Researcher: The target is a DUF4177 domain-containing protein from Alphaproteobacteria, and the binder is a nanobody.

Target sequence: MSLKTGRVFGTVTAAKEHFTLILNGQELKQAFAGDDLADICAIYEDYCAKTGWVLPSSPVSFYPTHDRGPGYTTRCYGVTFEDGTTGNFSLEKALRAIAA

Starting nanobody: EVQLQASGGGLVQAGGSLRLSCAASGRTSGFLRTAWFRQAPGKEREFVTAIRWFSEFTSYTDSVKGRFTISRDNAKNTVYLEMNSLKPEDTAVYYCATSTELSARLRRLASGYDYWGQGTQVTVSS

Structure prediction before any mutation:
């Protein structure tokens, strides 16, 4: 699979493994920069476009965070938007949507 | 080494149209936002418009809204500025610039851009 940044992976699993290592290696709430920021931003914006997800405003930072639900807490990618609101997304769902 | 080549400027009468191009060459990985700035003689360089490299989010300074349209063709690594209903006050050297960061605060500031083209002259006669 290919990201819109031009980065190429042999499989969706290889891409997921790569970005899972990046996610787990970064301090919680510490924003990504450089090529990692560009790749993560491209994944998220492509995912939103392909799924019809309406954004509140443009994304301005990405960072590791937790998604908390009934009986679980999962490390995930967080996003802050220009209007100050925040969100998160599933790396696996995003990569599957891009690959389809 | 990244290079930005701005082109498409010229002399046009008020009410006319021009289309500027900003072609990027070299390593474009990490590009996130491209903007057009302009500088009239004796004035500071000012923000005109910006577009996200991977989405449809755009921003325009108020004086050009409805008249100017920014667009991109990522296959050609090129950003375009279509300028319609041109006014003498649009006369300036137009520069394209590219950023590797997404801060909203820096979107309209020259200091928020890492790579710059040499500019193309737009002259609008009355």

What is the site like?

Modeller: It spans helix, strand and loop residues, mixing hydrophobic side chains with charged ones such as Asp35, Glu45 and Glu82. Numbering runs sequentially along each chain, without an antibody scheme. All structures and binding effects here come from computation, not experiment.

Researcher: The first round makes the binder replacements T100N and R105Y in CDR3. Thr100 grazes target Leu37, while Arg105 has no lasting contact.

Modeller: The pair scores far below the start, with no reliable pose. Such sparse contacts don't explain the drop. The start remains the template, meaning the best design so far.

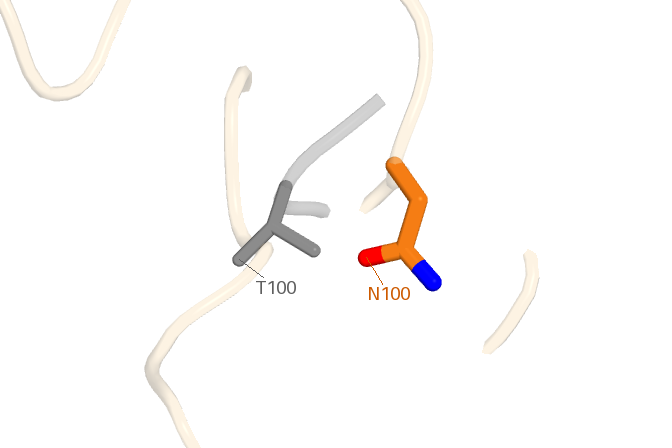
T100N, old side chain gray and new orange, with no target residue (blue in other close-ups) near enough to draw. These views use one predicted model apiece and draw its polar contacts as dashes; the discussion ignores those that don't recur across predictions.

Researcher: What about W53F in CDR2 and E101R in CDR3? Neither original residue touches the target steadily.

Modeller: This is expected to be a much weaker binder. Its placement is uncertain, and the contacts offer no reason.

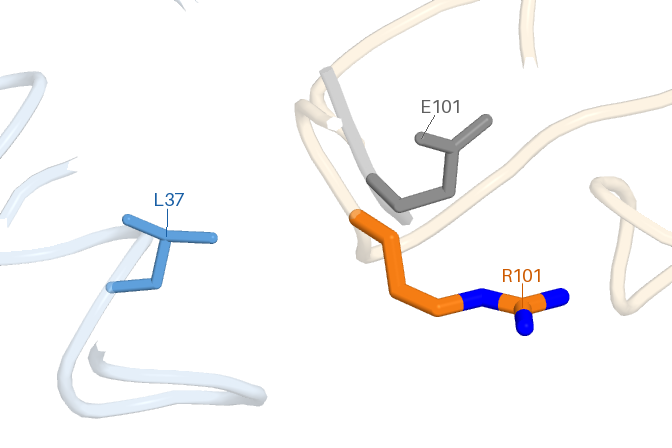
E101R, shown with target Leu37.

Researcher: And S55V with T100S? Ser55 hydrogen-bonds to target Glu45, and Thr100 brushes Leu37.

Modeller: That scores far below the template and has no clear pose. Valine lacks serine's hydroxyl, so a lost hydrogen bond may contribute.

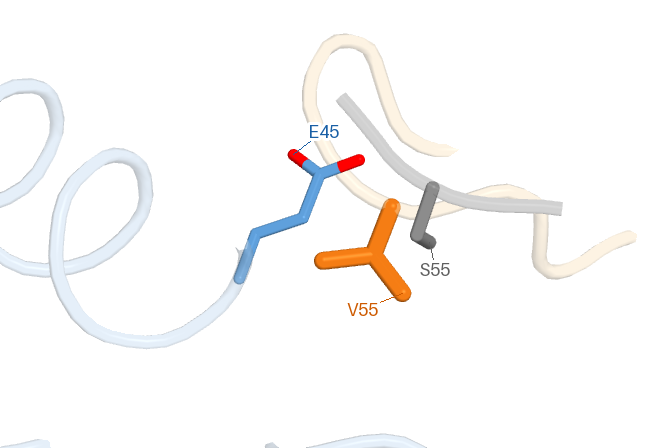
S55V beside target Glu45.

Researcher: Next come R52Y and L102F. Arg52 forms a salt bridge with target Glu45 and a hydrogen bond to the Pro59 backbone; Leu102 rests against Cys41 and Val60.

Modeller: A much weaker binder is expected, with no dependable pose. Tyrosine cannot keep the salt bridge, and phenylalanine may crowd leucine's space.

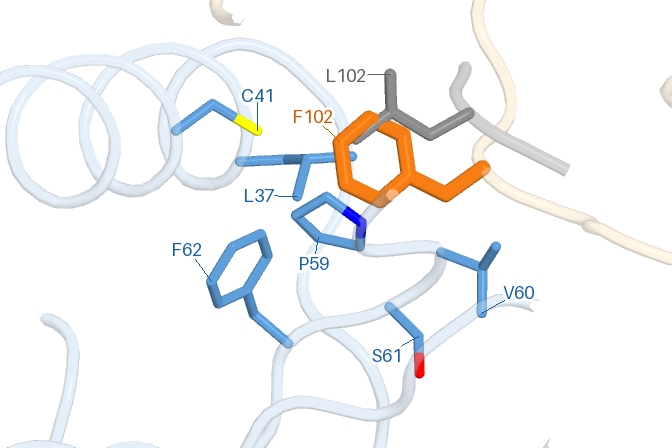
L102F among target Leu37, Cys41, Pro59, Val60 and Phe62.

Researcher: How do G30S and R107V fare? Gly30 in CDR1 skims target Asp35 and Ala38, and Arg107 pairs with Glu82.

Modeller: They score below the template. The new contacts are unresolved, but losing the charge that complements Glu82 is a plausible cost.

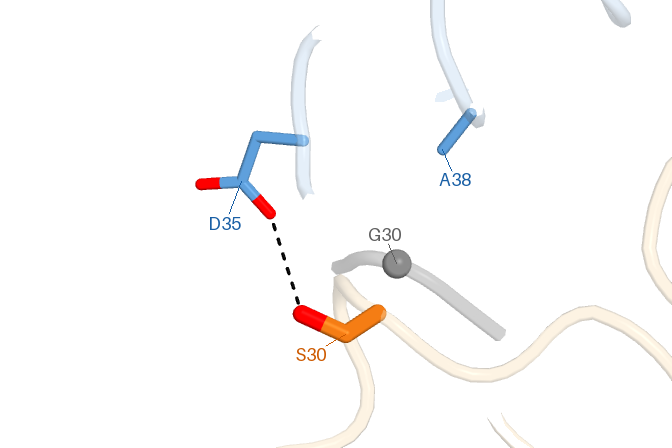
G30S near target Asp35 and Ala38.

Researcher: And S29P with R107S? Ser29 lightly touches target Asp35, and Arg107 makes that Glu82 salt bridge.

Modeller: This also scores below the template, without a trustworthy pose. Both rounds remove Arg107, which suggests the bridge helps, though neither isolates it.

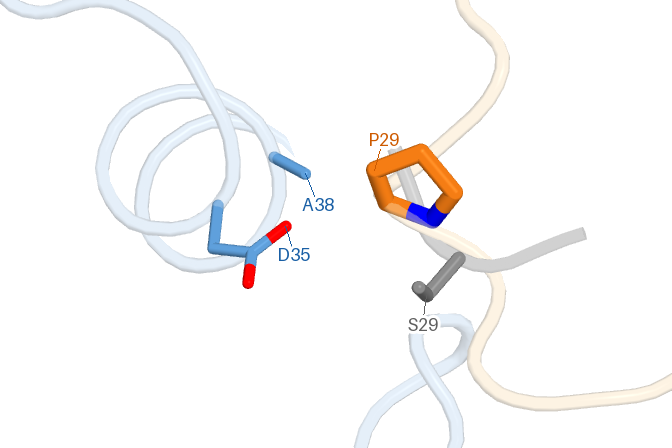
S29P near target Asp35 and Ala38.

Researcher: In CDR1, Arg27 forms a salt bridge with target Asp35, and Leu32 lies against Leu37, Ala38 and Cys41. What do R27E and L32I do?

Modeller: The variant is expected to be a far weaker binder and cannot be placed reliably. Glutamate probably repels Asp35, and isoleucine's branch near the backbone may fit the helix poorly.

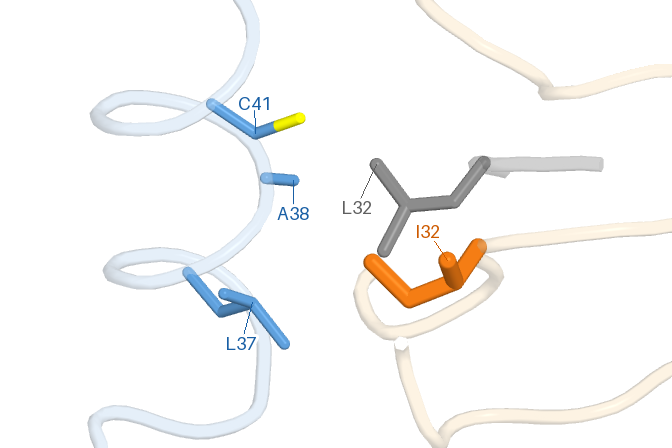
L32I against target Leu37, Ala38 and Cys41.

Researcher: What of G30S with F54S? Gly30 grazes target Asp35 and Ala38, while Phe54 in CDR2 contacts Lys4, Thr5 and Ala42.

Modeller: It scores below the template, and its pose is uncertain. Serine likely leaves bare the surface that the ring covers.

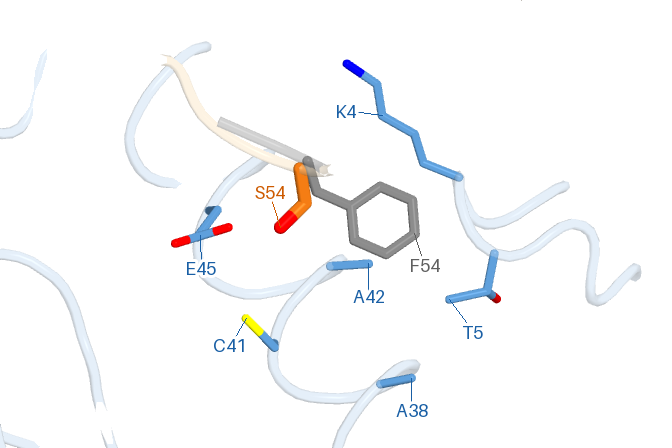
F54S laid onto the template's pose, with target Lys4, Thr5 and Ala42.

Researcher: L32V and L102I change two leucines that both touch target Cys41, with Leu32 also reaching Leu37 and Ala38, and Leu102 reaching Val60. The result?

Modeller: The design scores far below the template, with no convincing pose. Both replacements stay hydrophobic but branch closer to the backbone, so shape seems to matter at one position or both.

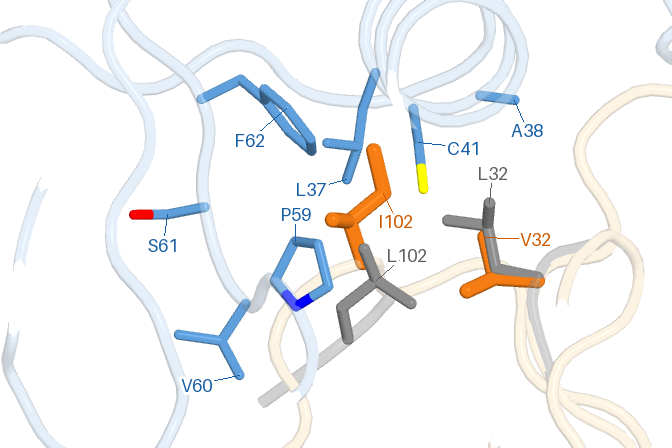
L102I and L32V laid onto the template's pose, with target Leu37, Ala38, Cys41 and Val60.

Researcher: And F54I with L102K? Phe54 meets target Lys4, Thr5 and Ala42, and Leu102 meets Cys41 and Val60.

Modeller: Expect a much weaker binder. No firm pose emerges, but lysine would bring charge into a hydrophobic patch, and isoleucine may cover less than the ring.

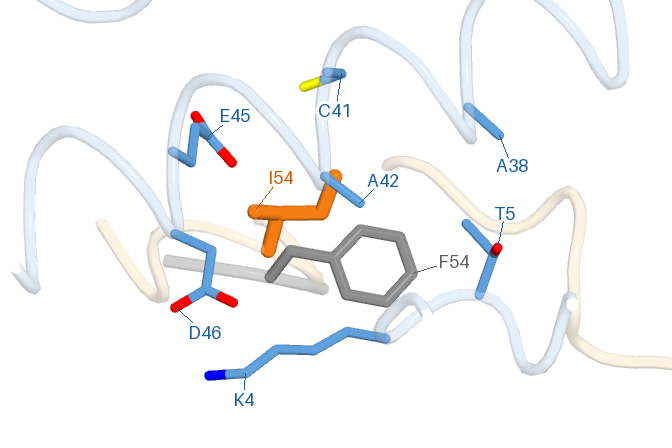
F54I overlaid on the template's pose, near target Lys4, Thr5 and Ala42.

Researcher: Now R52G and W53F. Arg52 engages target Glu45 and Pro59, while Trp53 has no steady partner. What happens?

Modeller: This scores above the template and takes its place. The pose shifts, and Gly52 makes no lasting contact. Phe53 forms a backbone hydrogen bond with target Lys4 and nestles against Lys4, Thr5, Cys41 and Ala42. Binder Phe54 leaves Lys4 and Thr5 for Cys41, Tyr44 and Glu45, while binder Leu32 loses Cys41. Glycine's small size and flexibility may let both rings settle against the helix, outweighing the lost salt bridge, but neither replacement can take the credit alone.

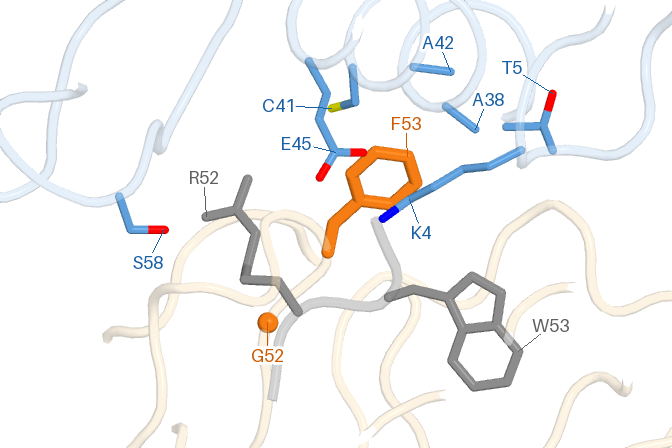
W53F and R52G with target Lys4, Thr5, Cys41, Ala42 and Glu45.

Researcher: What about F54Y and F57W? Phe54 now sits among target Cys41, Tyr44, Glu45, Leu55, Pro59 and Phe62; Phe57 lies along Leu55, Ser57 and Ser58.

Modeller: They score far below the new template, leaving the pose unresolved. An enclosed site may not accommodate tyrosine's hydroxyl, or tryptophan may be too bulky for the target loop.

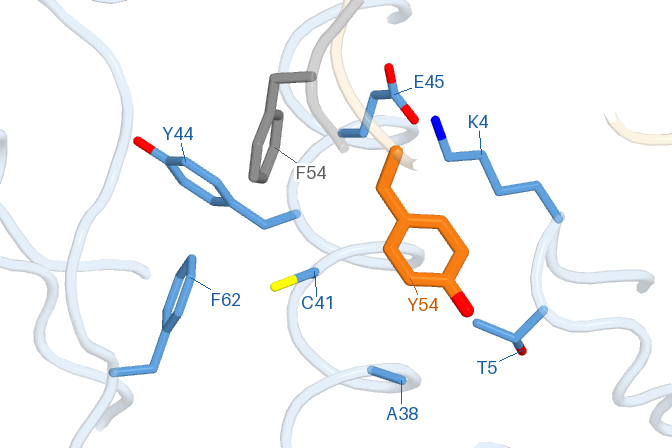
F54Y laid onto the template's pose, among target Cys41, Tyr44, Glu45 and Phe62.

Researcher: And E101R with A104P in CDR3? Glu101 has no stable contact, and Ala104 only brushes target Glu82.

Modeller: This is expected to be a stronger binder and becomes the template. Pro104 presses against target Val60 and Glu82, while Arg101 finds no steady partner. Proline may add packing and stiffen the loop, though arginine's charge could also suit this acidic site.

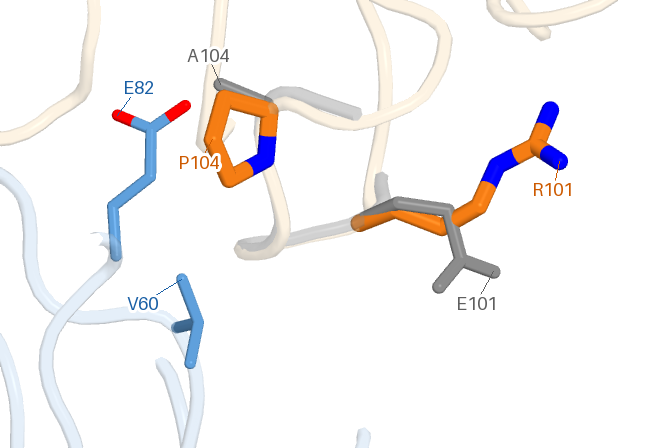
A104P and E101R with target Val60 and Glu82.

Researcher: How do T100N and R105Y fare on this template? Neither Thr100 nor Arg105 holds a steady contact here.

Modeller: The pair scores above the template and is carried forward. Tyr105 leans on target Val60, while Asn100 has no regular partner. In CDR1, Thr28 gains packing and a hydrogen bond to the backbone of target Thr5, and binder Ser29 gains contact with Gly34. The same pair scores far below the start in round one, so its value apparently depends on the intervening replacements, perhaps because they position the tyrosine.

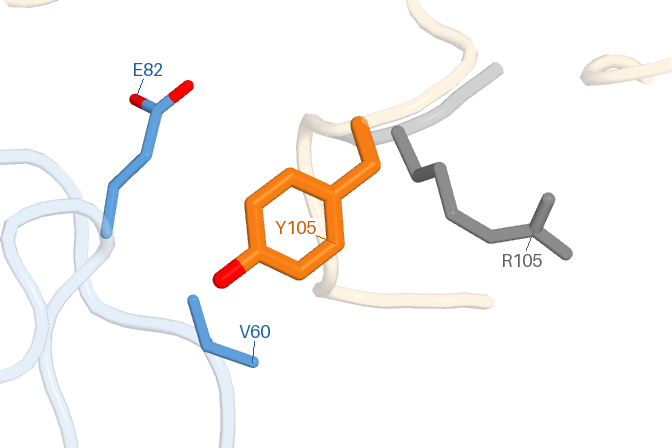
R105Y with target Val60 and Glu82.

Researcher: Next are F54I and R107Q. Phe54 occupies the site around target Cys41, Tyr44 and Phe62, and Arg107 bridges to Glu82.

Modeller: A far weaker binder is expected, without a credible pose. Isoleucine probably fills the ring's space poorly, and neutral glutamine cannot form a salt bridge.

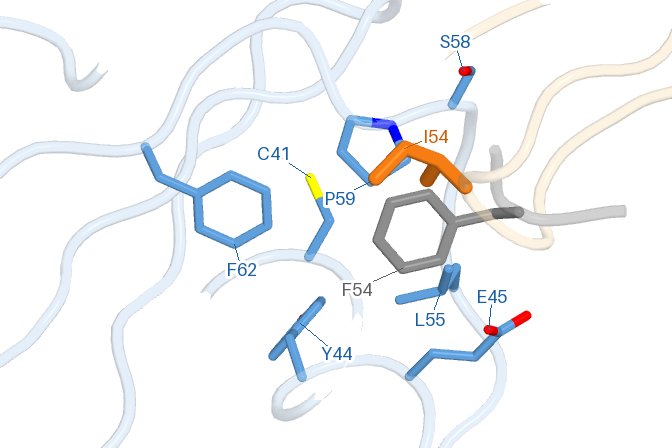
F54I overlaid on the template's pose, among target Cys41, Tyr44, Leu55, Pro59 and Phe62.

Researcher: What do S29R and G52R do? Ser29 touches target Gly34 and hydrogen-bonds to Asp35; Gly52 has no consistent contact.

Modeller: The variant scores far below the template, and its placement is unclear. Arginine may be too long for serine's close hydrogen bond, and restoring binder Arg52 may obstruct the shifted pose.

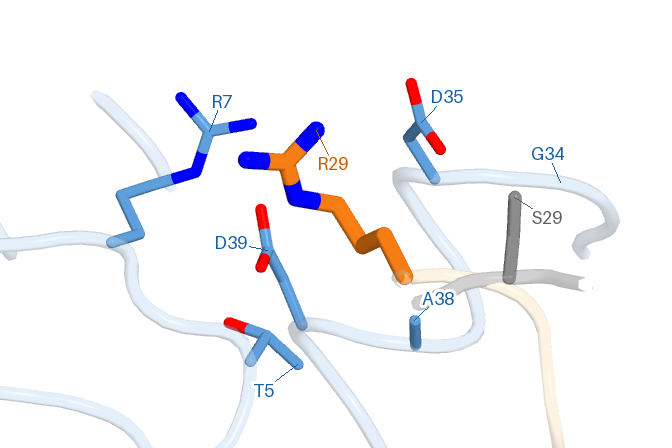
S29R laid onto the template's pose, near target Arg7, Gly34 and Asp35.

Researcher: And S29R with S55R? Ser29 has those same Gly34 and Asp35 contacts, while Ser55 now just grazes target Glu45.

Modeller: This is expected to be a much weaker binder. Arg29 touches target Asp35 but also Arg7, and binder Arg55 lies near target Lys4. Binder Phe53 gains contact with Thr5, but Thr28 loses its hold there, and Tyr105 loses Val60. Repulsion between positive charges is a likely cause.

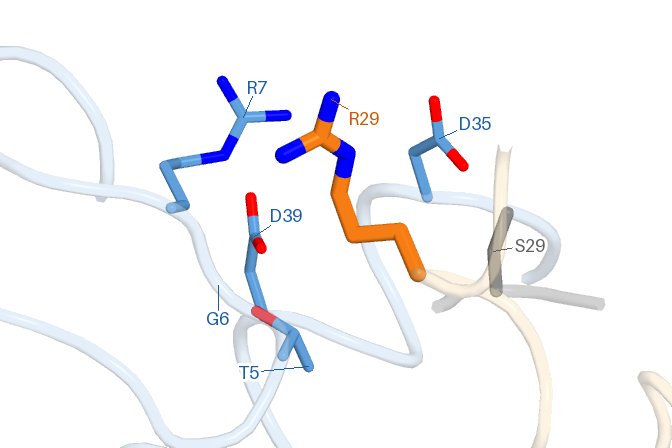
S29R with the template laid onto the new pose, near target Thr5, Arg7 and Asp35.

Researcher: Which design is best overall?

Modeller: The one from round fourteen, carrying R52G, W53F, T100N, E101R, A104P and R105Y. It scores far above the start, and its interface is predicted with confidence.

Final sequence: EVQLQASGGGLVQAGGSLRLSCAASGRTSGFLRTAWFRQAPGKEREFVTAIGFFSEFTSYTDSVKGRFTISRDNAKNTVYLEMNSLKPEDTAVYYCATSNRLSPYLRRLASGYDYWGQGTQVTVSS

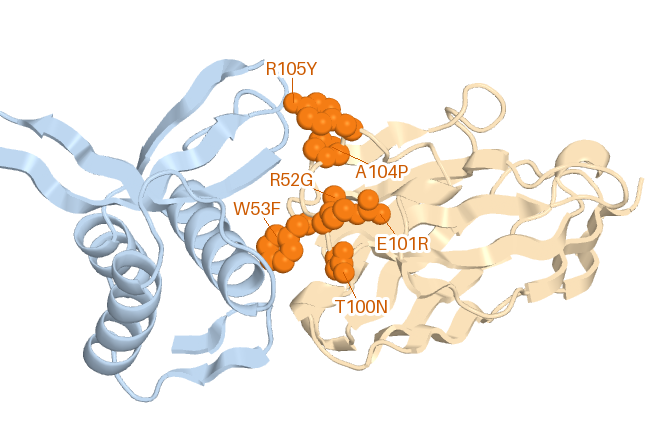
The final complex, target pale blue and binder pale orange, with side chains that differ from the start as orange spheres.

Researcher: What does this target want from a binder?

Modeller: The predictions favor a closely fitted hydrophobic core. Binder Phe53 and Phe54 lie against the helix around target Cys41, with a small Gly52 beside them, and Phe57 covers the target's Leu55 to Pro59 loop. Binder Leu32 and Leu102 meet target Leu37, while Pro104 and Tyr105 cover target Val60. Around that core, binder Arg27 and Arg107 pair with target Asp35 and Glu82, and the small polar Thr28 and Ser29 supply hydrogen bonds.

Because replacements come in pairs, advice on any single position is an inference. The predictions disfavor removing those two salt bridges, reshaping or charging the two leucines, exchanging Phe54, and placing arginines at binder positions 29 and 55, near the target's own Arg7 and Lys4.